Engineer: The target is an NTF2 domain-containing protein from rosids: MAASIPEAPIPPPDVVGNAFVHQYYLILHQSPELVHRFYQDDSKLGRPEEGGIMSTTTTMHAINEKILSLGYGEFRAEITTVDSQESYDGGVLVLVTGYLTGNDNVRQKFTQSFFLAPQDKGYFVLNDVFRYVDDAKLQNGNLMLSIVLKVQPLLTRVRDG

The starting minibinder is: EEELSSEEAEERLLRAMRRYREDGDAEELKAALRAVRGREFESEYAARELFEFAREGKSDDPELIELLNEVSLDAFRRFIRRR

Predicted complex (target, then binder):
């Protein structure tokens, strides 16, 4: 006779965030045509355009077209940090830092924020904001004011396999 | 061929994931994933096990990769918060 399994509590924010980030970037690389299914029609997907202006795309259809146009299947993500917090109305705020590496093996540092809004028995991405991050120590041959970079101690290491 | 109930399809999936970890039987796992595809999970346990499996599994079989990605995405959207 098996004991009844009690109803499980809602997973902690860091469990949700880590699970989401792993699946999101795996699917973004392997099956980019599926990624729009993380979103809904009133979701907002923010991506930088040429010139640094943030564009915002809405509707699942337009988000799918935008994601496919950005060619993420040709990049692989190396995730450095994932931070998650419980937020408004049971949602989860997720902050990601990492690198996107293309076929030329050039690593581009990025940060991305997601708000995972609750729905039924799961979550969907309501907000998604992405930016590439410049190296503050040196830019175009000019010396800039230093910024303390304690967040990324792995900048001098290759990824561990 | 008779249509499996959702409970039967989910039990098949659980067995297929365990067997894949043991001996790499990709064909049975693909069949089990197709049986649950597009359906709502009845078992929170099965949905959570699938999600954990997809996070940890490795494969170079393109069809298995696509099926896992599709079904695990649905599990995140619909079932991860539940008891």
């Amino acid at each position: 006779m098996a004991a009844s399994i009690p109803e499980a509590p809602i997973p902690p924010p860091d469990v949700v965030g880590n699970a989401f980030v792993h699946q999101y970037y795996l699917i973004l690389h392997q099956s980019p045509e599926l990624v729009h299914r993380f979103y809904q029609d009133d979701s907002k997907l923010g991506r930088p355009e040429e010139g640094g202006i943030m564009s915002t795309t809405t509707t699942m259809h337009a988000i799918n077209e935008k994601i496919l146009s950005l060619g993420y299947g040709e990049f692989r993500a190396e995730i450095t940090t994932v931070d998650s917090q419980e937020s408004y109305d049971g949602g989860v705020l997720v902050l990601v830092t990492g690198y996107l590496t293309g076929n030329d093996n050039v690593r581009q540092k990025f940060t991305q924020s997601f708000f995972l809004a609750p729905q039924d028995k799961g979550y969907f991405v309501l907000n998604d904001v992405f930016r590439y991050v410049d190296d503050a120590k040196l830019q175009n041959g000019n010396l800039m004011l230093s910024i303390v970079l304690k967040v990324q101690p792995l900048l001098t290491r290759v990824r561990d396999g | 061929e008779e249509e499996l109930s959702s409970e039967e399809a989910e039990e098949r999936l659980l067995r297929a994931m365990r067997r894949y970890r043991e001996d790499g039987d990709a064909e049975e796992l693909k069949a089990a994933l197709r049986a649950v595809r597009g359906r709502e999970f009845e078992s929170e346990y099965a949905a959570r096990e699938l999600f954990e499996f997809a996070r940890e599994g490795k494969s170079d079989d393109p069809e298995l990769i696509e099926l896992l990605n599709e079904v695990s995405l649905d599990a995140f959207r619909r079932f991860i918060r539940r008891r």

Analyst: All structures and binding outcomes here are predictions, with no affinity measurements behind them.

Engineer: What does N69Q do, in the binder's helix 4?

Analyst: Predicted binding is much weaker. N69 rests against the target's I27 and hydrogen-bonds to its Q30 and S31, whereas the mutant cannot be placed reliably. Glutamine keeps the amide but adds a carbon, so it may overreach those partners. The starting design remains the incumbent.

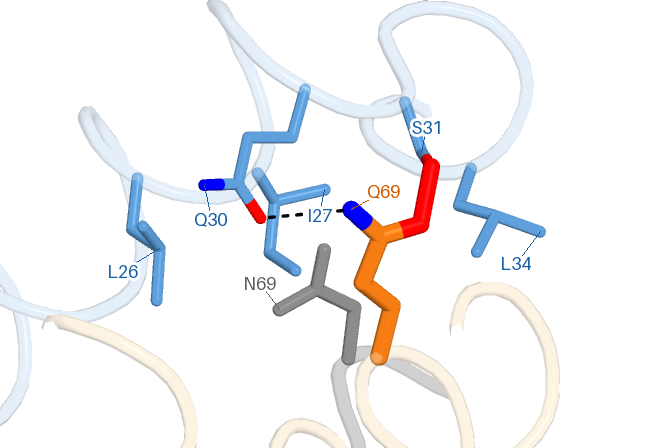
N69Q, with the old side chain in gray, the new one in orange, and target residues including I27, Q30 and S31 in blue. Here and below, any dashes link polar atoms that lie close in one sampled model; some don't hold up in repeat predictions, and the text doesn't count them.

Engineer: And R55E, in helix 3?

Analyst: The modelled interaction gets stronger, making this the incumbent. Both residues lie against the target's H22, but arginine hydrogen-bonds to it through backbone, while glutamate uses its side chain. A carboxylate plausibly suits histidine better. The binder's F76 also gains contact with target V16.

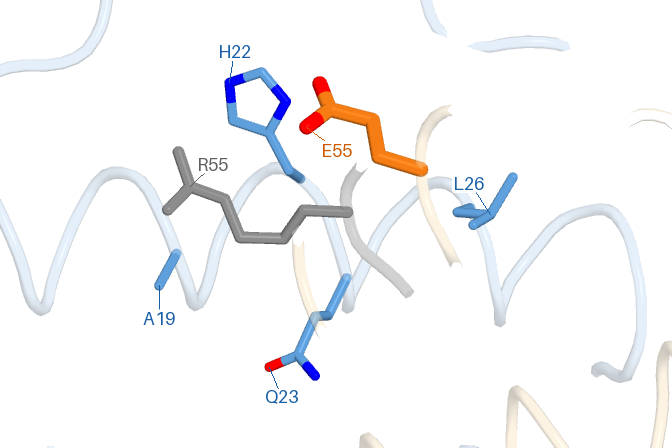
R55E beside target H22 and Q23.

Engineer: How about I65T with R78W, both in helix 4?

Analyst: The pair is expected to hurt badly and is dropped. I65 leans on the target's Q30, and R78 only grazes its K121 and G122. The mutant has no dependable docking arrangement, so I can't separate lost hydrophobic contact from added bulk.

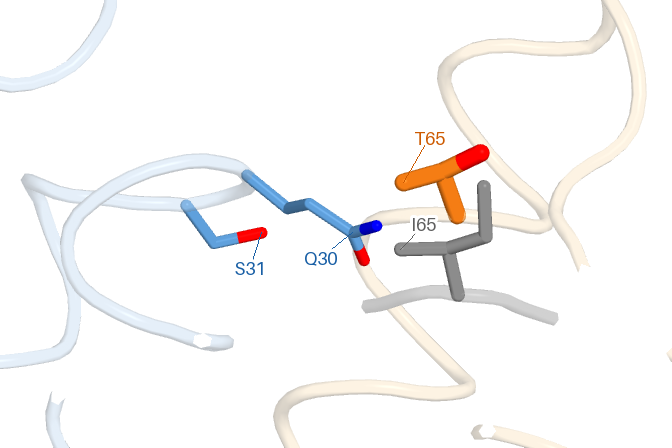
I65T near target Q30 and S31.

Engineer: What about L73I in helix 4, with I80P in the loop after it?

Analyst: Together they are computed to be favorable, and both carry forward. Isoleucine keeps leucine's largely hydrophobic surroundings, the target's I27, L34, R37 and F38. Proline, lacking an amide hydrogen, gives up I80's backbone hydrogen bond to target K121, and the contact with Y123 goes too. The binder's E55 switches its hydrogen bond from target H22 to Q23. Proline might stiffen the tail, but the contacts don't clearly explain the gain.

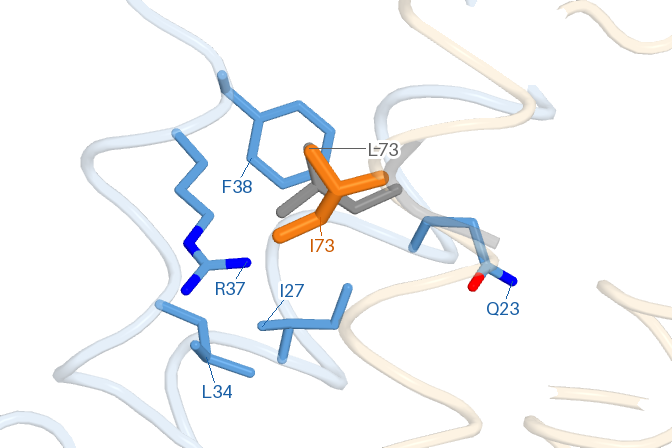
L73I among target I27, L34, R37 and F38.

Engineer: Suppose we combine M17L in helix 1, N69S, and F79L in the tail.

Analyst: Predicted binding is essentially unchanged, so the incumbent stays. Position 17 makes no lasting target contact either way. Serine keeps N69's contact with target I27 and its hydrogen bond to S31, though not the one to Q30. Position 79 bonds to target G122 backbone to backbone, which leucine can do equally well.

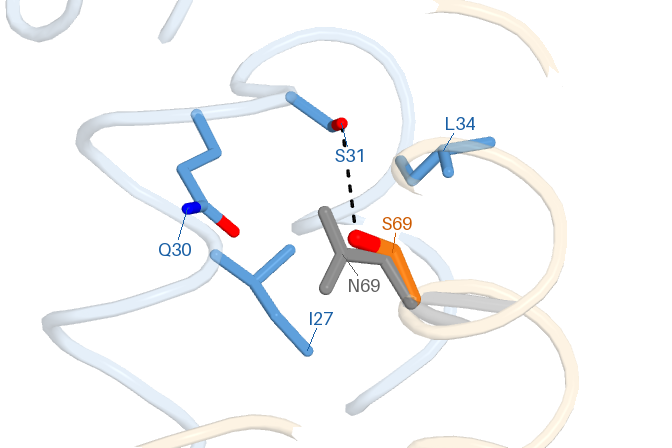
N69S facing target I27, Q30 and S31.

Engineer: What happens with S72A and I73W, neighbors in helix 4?

Analyst: The modelled interaction gets far weaker, and neither is kept. Alanine cannot make serine's hydrogen bond to target Q23. The binder docks differently, with W73 against the target's A19, F20, Q23 and F38, away from I27, L34 and R37. Tryptophan may be too large for the original site, although the lost bond could also matter.

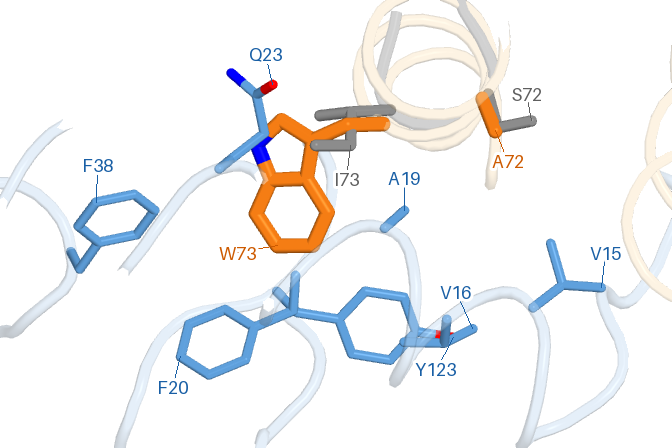
I73W and S72A near target A19, F20, Q23 and F38, with the old binder laid onto the new pose.

Engineer: And F76W in helix 4, with R81Y in the tail?

Analyst: They are computed to be strongly unfavorable and are set aside. Tryptophan retains the target's F20, F38 and Y123, but trades V16 for F124. Tyrosine leaves R81's place against target P118, G122 and Y123 for P11 and V15. The binder shifts, and its F51 and E55 lose their hydrogen bonds to target Q23. Either substitution could be responsible.

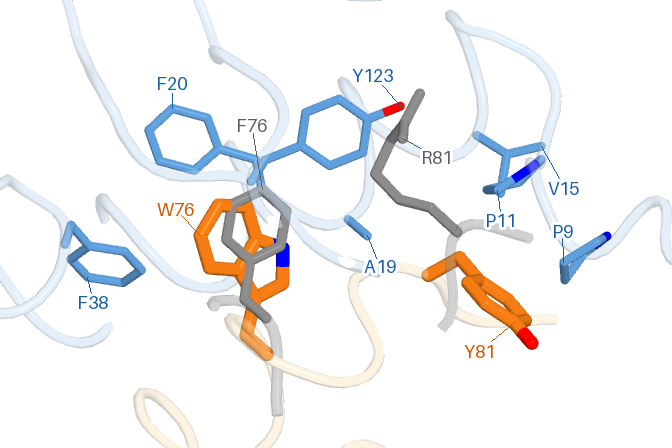
F76W and R81Y with target P11, V15, F20, F38 and Y123.

Engineer: What does N69G do alone?

Analyst: It is expected to hurt, so asparagine stays. Glycine merely brushes the target's I27 and L34, with no side chain to bond to Q30 or S31, and it tends to loosen helices. Alongside the glutamine and serine mutants, this suggests the position suits a short polar side chain.

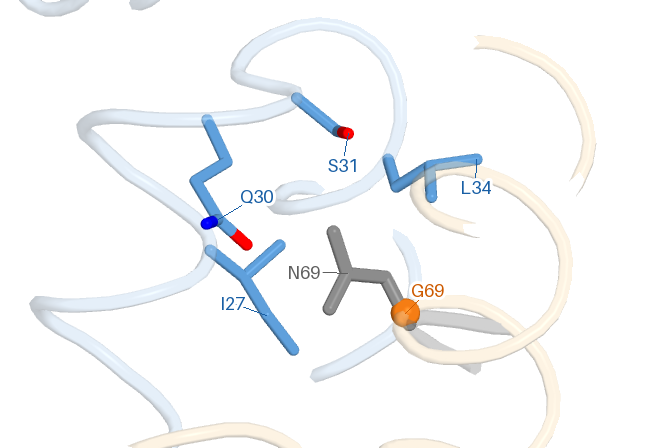
N69G opposite target I27, Q30, S31 and L34.

Engineer: How does R77F in helix 4 fare with R81Y?

Analyst: Predicted binding is far weaker, leaving the incumbent in place. R77 lies against the target's F38 and F124 while hydrogen-bonding to Q119 and the backbone of R37 and Y39. Phenylalanine keeps the aromatic contacts and gains a backbone bond to target G122, but its ring cannot replace arginine's hydrogen-bond donors. Y81 also leaves the site R81 occupies, so the cause remains uncertain.

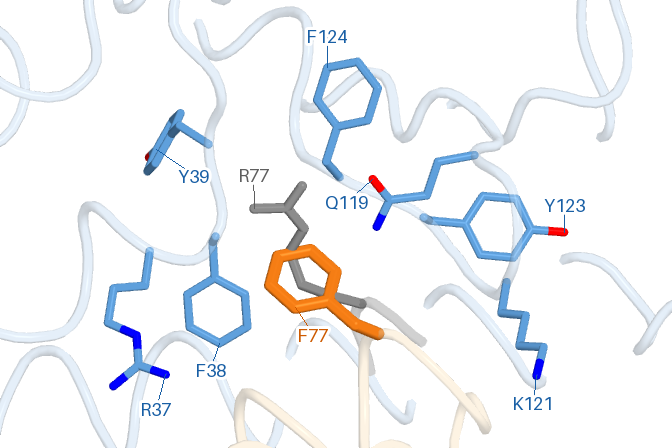
R77F among target R37, F38, Y39, Q119 and F124.

Engineer: What about A54W in helix 3, together with R77Y?

Analyst: That mutant is computed to be very unfavorable and isn't retained. Where alanine hardly reaches the target, tryptophan spreads over its H22, Q23, L26 and I27. But the binder shifts, and Y77 rests only against target K121, without arginine's hydrogen bonds. The new surface evidently doesn't compensate, and tryptophan could itself be displacing the binder.

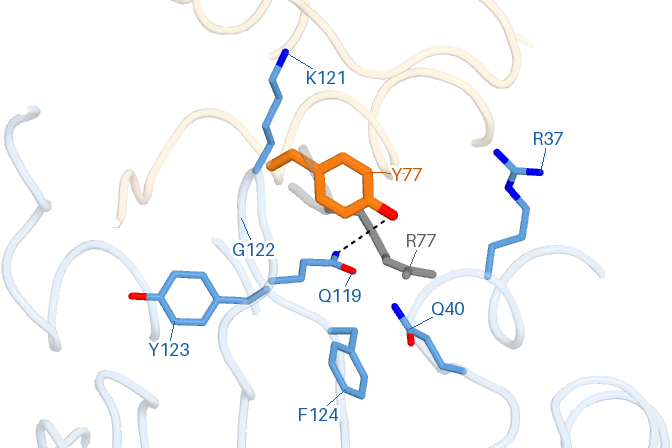
R77Y with target R37, Q119, K121 and F124.

Engineer: And R78T with F79M, where helix 4 meets the tail?

Analyst: Predicted binding is stronger, and this becomes the incumbent. Position 78 still only skims the target's K121 and G122, and methionine keeps the backbone bond to G122. The binder's R77 adds a backbone hydrogen bond to target Q119. Removing a positive charge near K121 might help, but the contacts at the substituted positions explain little.

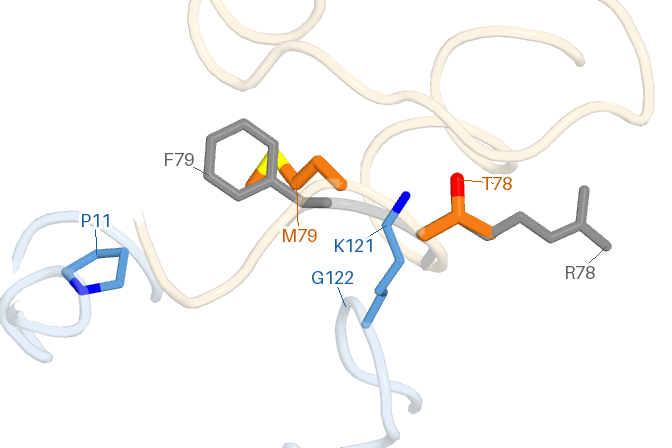
F79M and R78T near target P11, K121 and G122.

Engineer: What comes of E44V and A54S in helix 3, plus E66R in helix 4?

Analyst: The trio is expected to help, giving a new incumbent. E66 sits near the target's like-charged E33, whereas arginine forms a salt bridge with it and touches L34, despite nearby R37. Valine settles against the target's nonpolar A8 and P11, where glutamate makes little contact. Position 54 stays peripheral. The binder's E11, L14 and S43 also pick up target I5, though its R82 loses a salt bridge to target E7. Charge matching and hydrophobic contact are both plausible contributors.

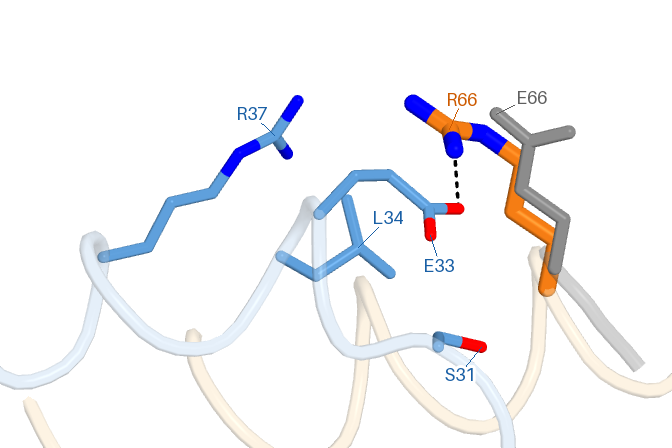
E66R beside target E33, L34 and R37.

Engineer: How about E10Q in helix 1, F41L in the loop before helix 3, and N69E?

Analyst: The modelled interaction gets weaker, so none is adopted. Position 10 stays marginal to target I5, and L41 loses F41's backbone hydrogen bond to target K121. E69 still bonds to target Q30 and S31, so its contacts don't explain the decline, though its extra length or charge could contribute.

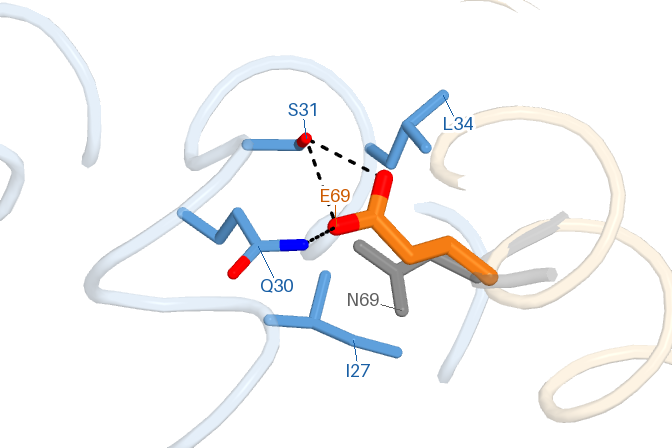
N69E next to target I27, Q30 and S31.

Engineer: What do T78Q and the tail substitution R82Q do?

Analyst: They are computed to be unfavorable, and the incumbent stands. Both positions have only glancing contact before and after, 78 near target K121 and 82 near I10. Elsewhere, the binder's E11 and L14 release target I5, and its F41 loses the bond to K121. Any effect seems indirect.

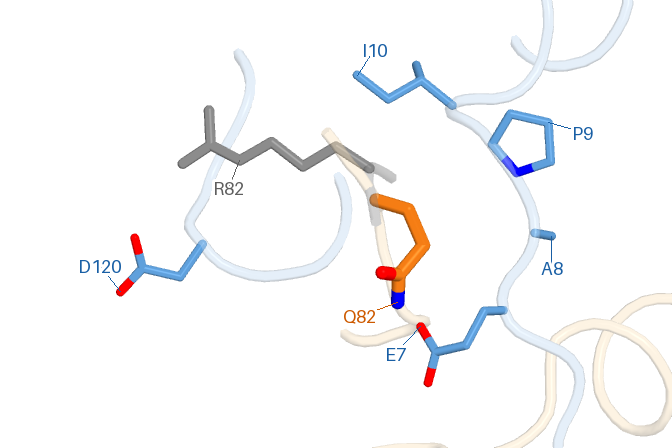
R82Q near target A8, I10 and D120.

Engineer: And R48K, in helix 3?

Analyst: Predicted binding holds about level, and arginine is retained. It only just reaches the target's A8, while lysine makes no persistent contact. A swap that preserves charge at the rim probably has little to disturb.

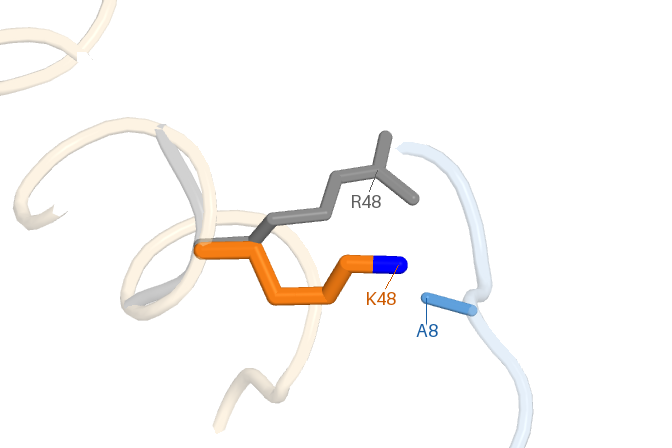
R48K near target A8.

Engineer: What about S43N, just before helix 3, with E55R and R81Y?

Analyst: These are expected to hurt and aren't carried forward. Asparagine loses serine's contact with target I5. R55 still touches target H22 but lacks glutamate's hydrogen bond to Q23, consistent with the earlier preference for glutamate. Y81 keeps target Y123 and reaches P11, but gives up P118 and the bond to Q119's backbone. Every mutant containing R81Y is predicted to bind more weakly, though none tests it alone.

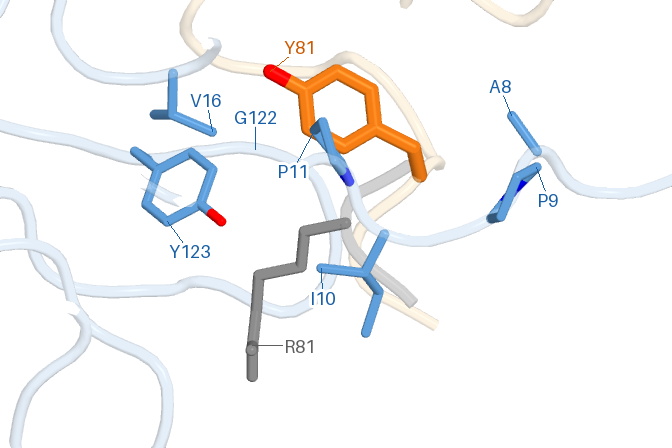
R81Y with target P11, G122 and Y123.

Engineer: How do F51Q in helix 3 and R83E at the tail's end fare?

Analyst: Predicted binding is weaker, so the incumbent is unchanged. Glutamine still touches target Q23, and exchanges F51's backbone hydrogen bond there for a bond to the backbone of A19. Position 83 stays at the fringe. The binder's E11 and L14 again lose target I5, and its F41 loses the K121 bond. The missing aromatic surface may matter, but the contacts don't settle it.

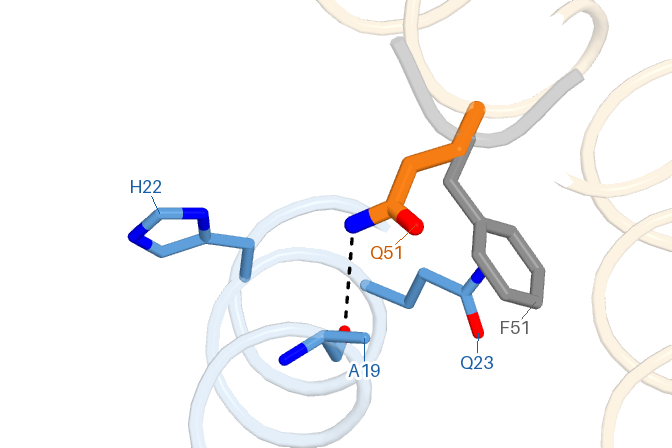
F51Q against target A19, H22 and Q23.

Engineer: And E10L with F76I and M79W?

Analyst: The combination is computed to be roughly neutral, and the incumbent stays. L10 remains marginal to target I5. I76 keeps the target's F20 and F38 and the backbone bond to Y123, and gains A19, but loses side-chain contact with V16, L116 and Y123. W79 keeps its bond to target G122 and now covers P11 and V16, so the larger residue may make up for the smaller one.

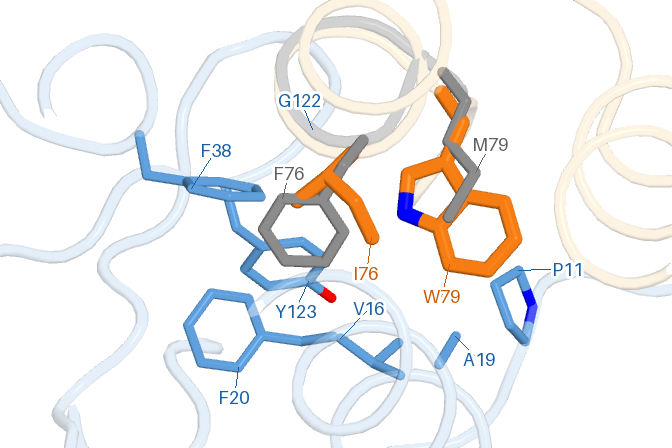
F76I and M79W among target P11, V16, F20, F38 and Y123.

Engineer: Which design is best overall?

Analyst: The one carrying E44V, A54S, R55E, E66R, L73I, R78T, F79M and I80P. Its modelled interface is confident, and its predicted binding is far stronger than the starting design's.

Its sequence is: EEELSSEEAEERLLRAMRRYREDGDAEELKAALRAVRGREFESVYAARELFEFSEEGKSDDPELIRLLNEVSIDAFRTMPRRR

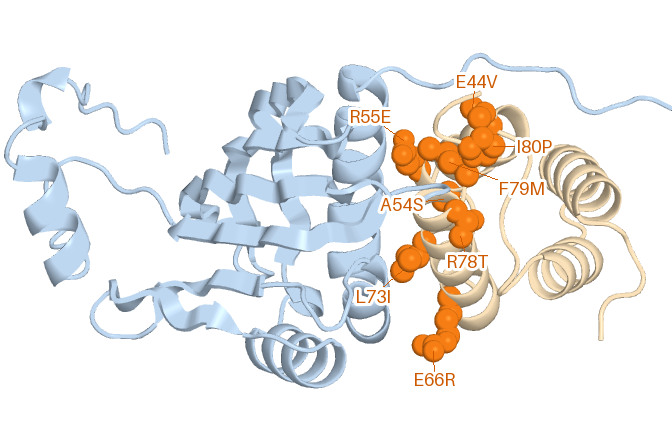
The final complex, with the target in pale blue, the binder in pale orange, and side chains that differ from the start as orange spheres.

Engineer: So what does this target want from a binder?

Analyst: The predictions favor a hydrophobic center on helix 4: a medium aliphatic residue at binder position 73 against target I27, L34 and F38, and phenylalanine at 76 against F20, F38 and Y123. Isoleucine at 76 is tolerated in a mutant that also has W79.

Around that center, they favor a short polar residue at 69 for target Q30 and S31, and glutamate at 55 for H22 and Q23. The best design also uses S72 and F51 at target Q23, R77 to reach backbone carbonyls, and R81 by P118 and Y123. Its R66 and E70 pair with the target's oppositely charged E33 and R37, while V44 meets the nonpolar A8 and P11. Position 79 bonds through its backbone and accepts varied hydrophobic side chains.

The predictions argue against glutamine or glycine at 69 and a return to arginine at 55. They also disfavor mutants with tryptophan at 54, 73, 76 or 78, or an aromatic residue at 77 or 81, though that evidence comes only from combined substitutions.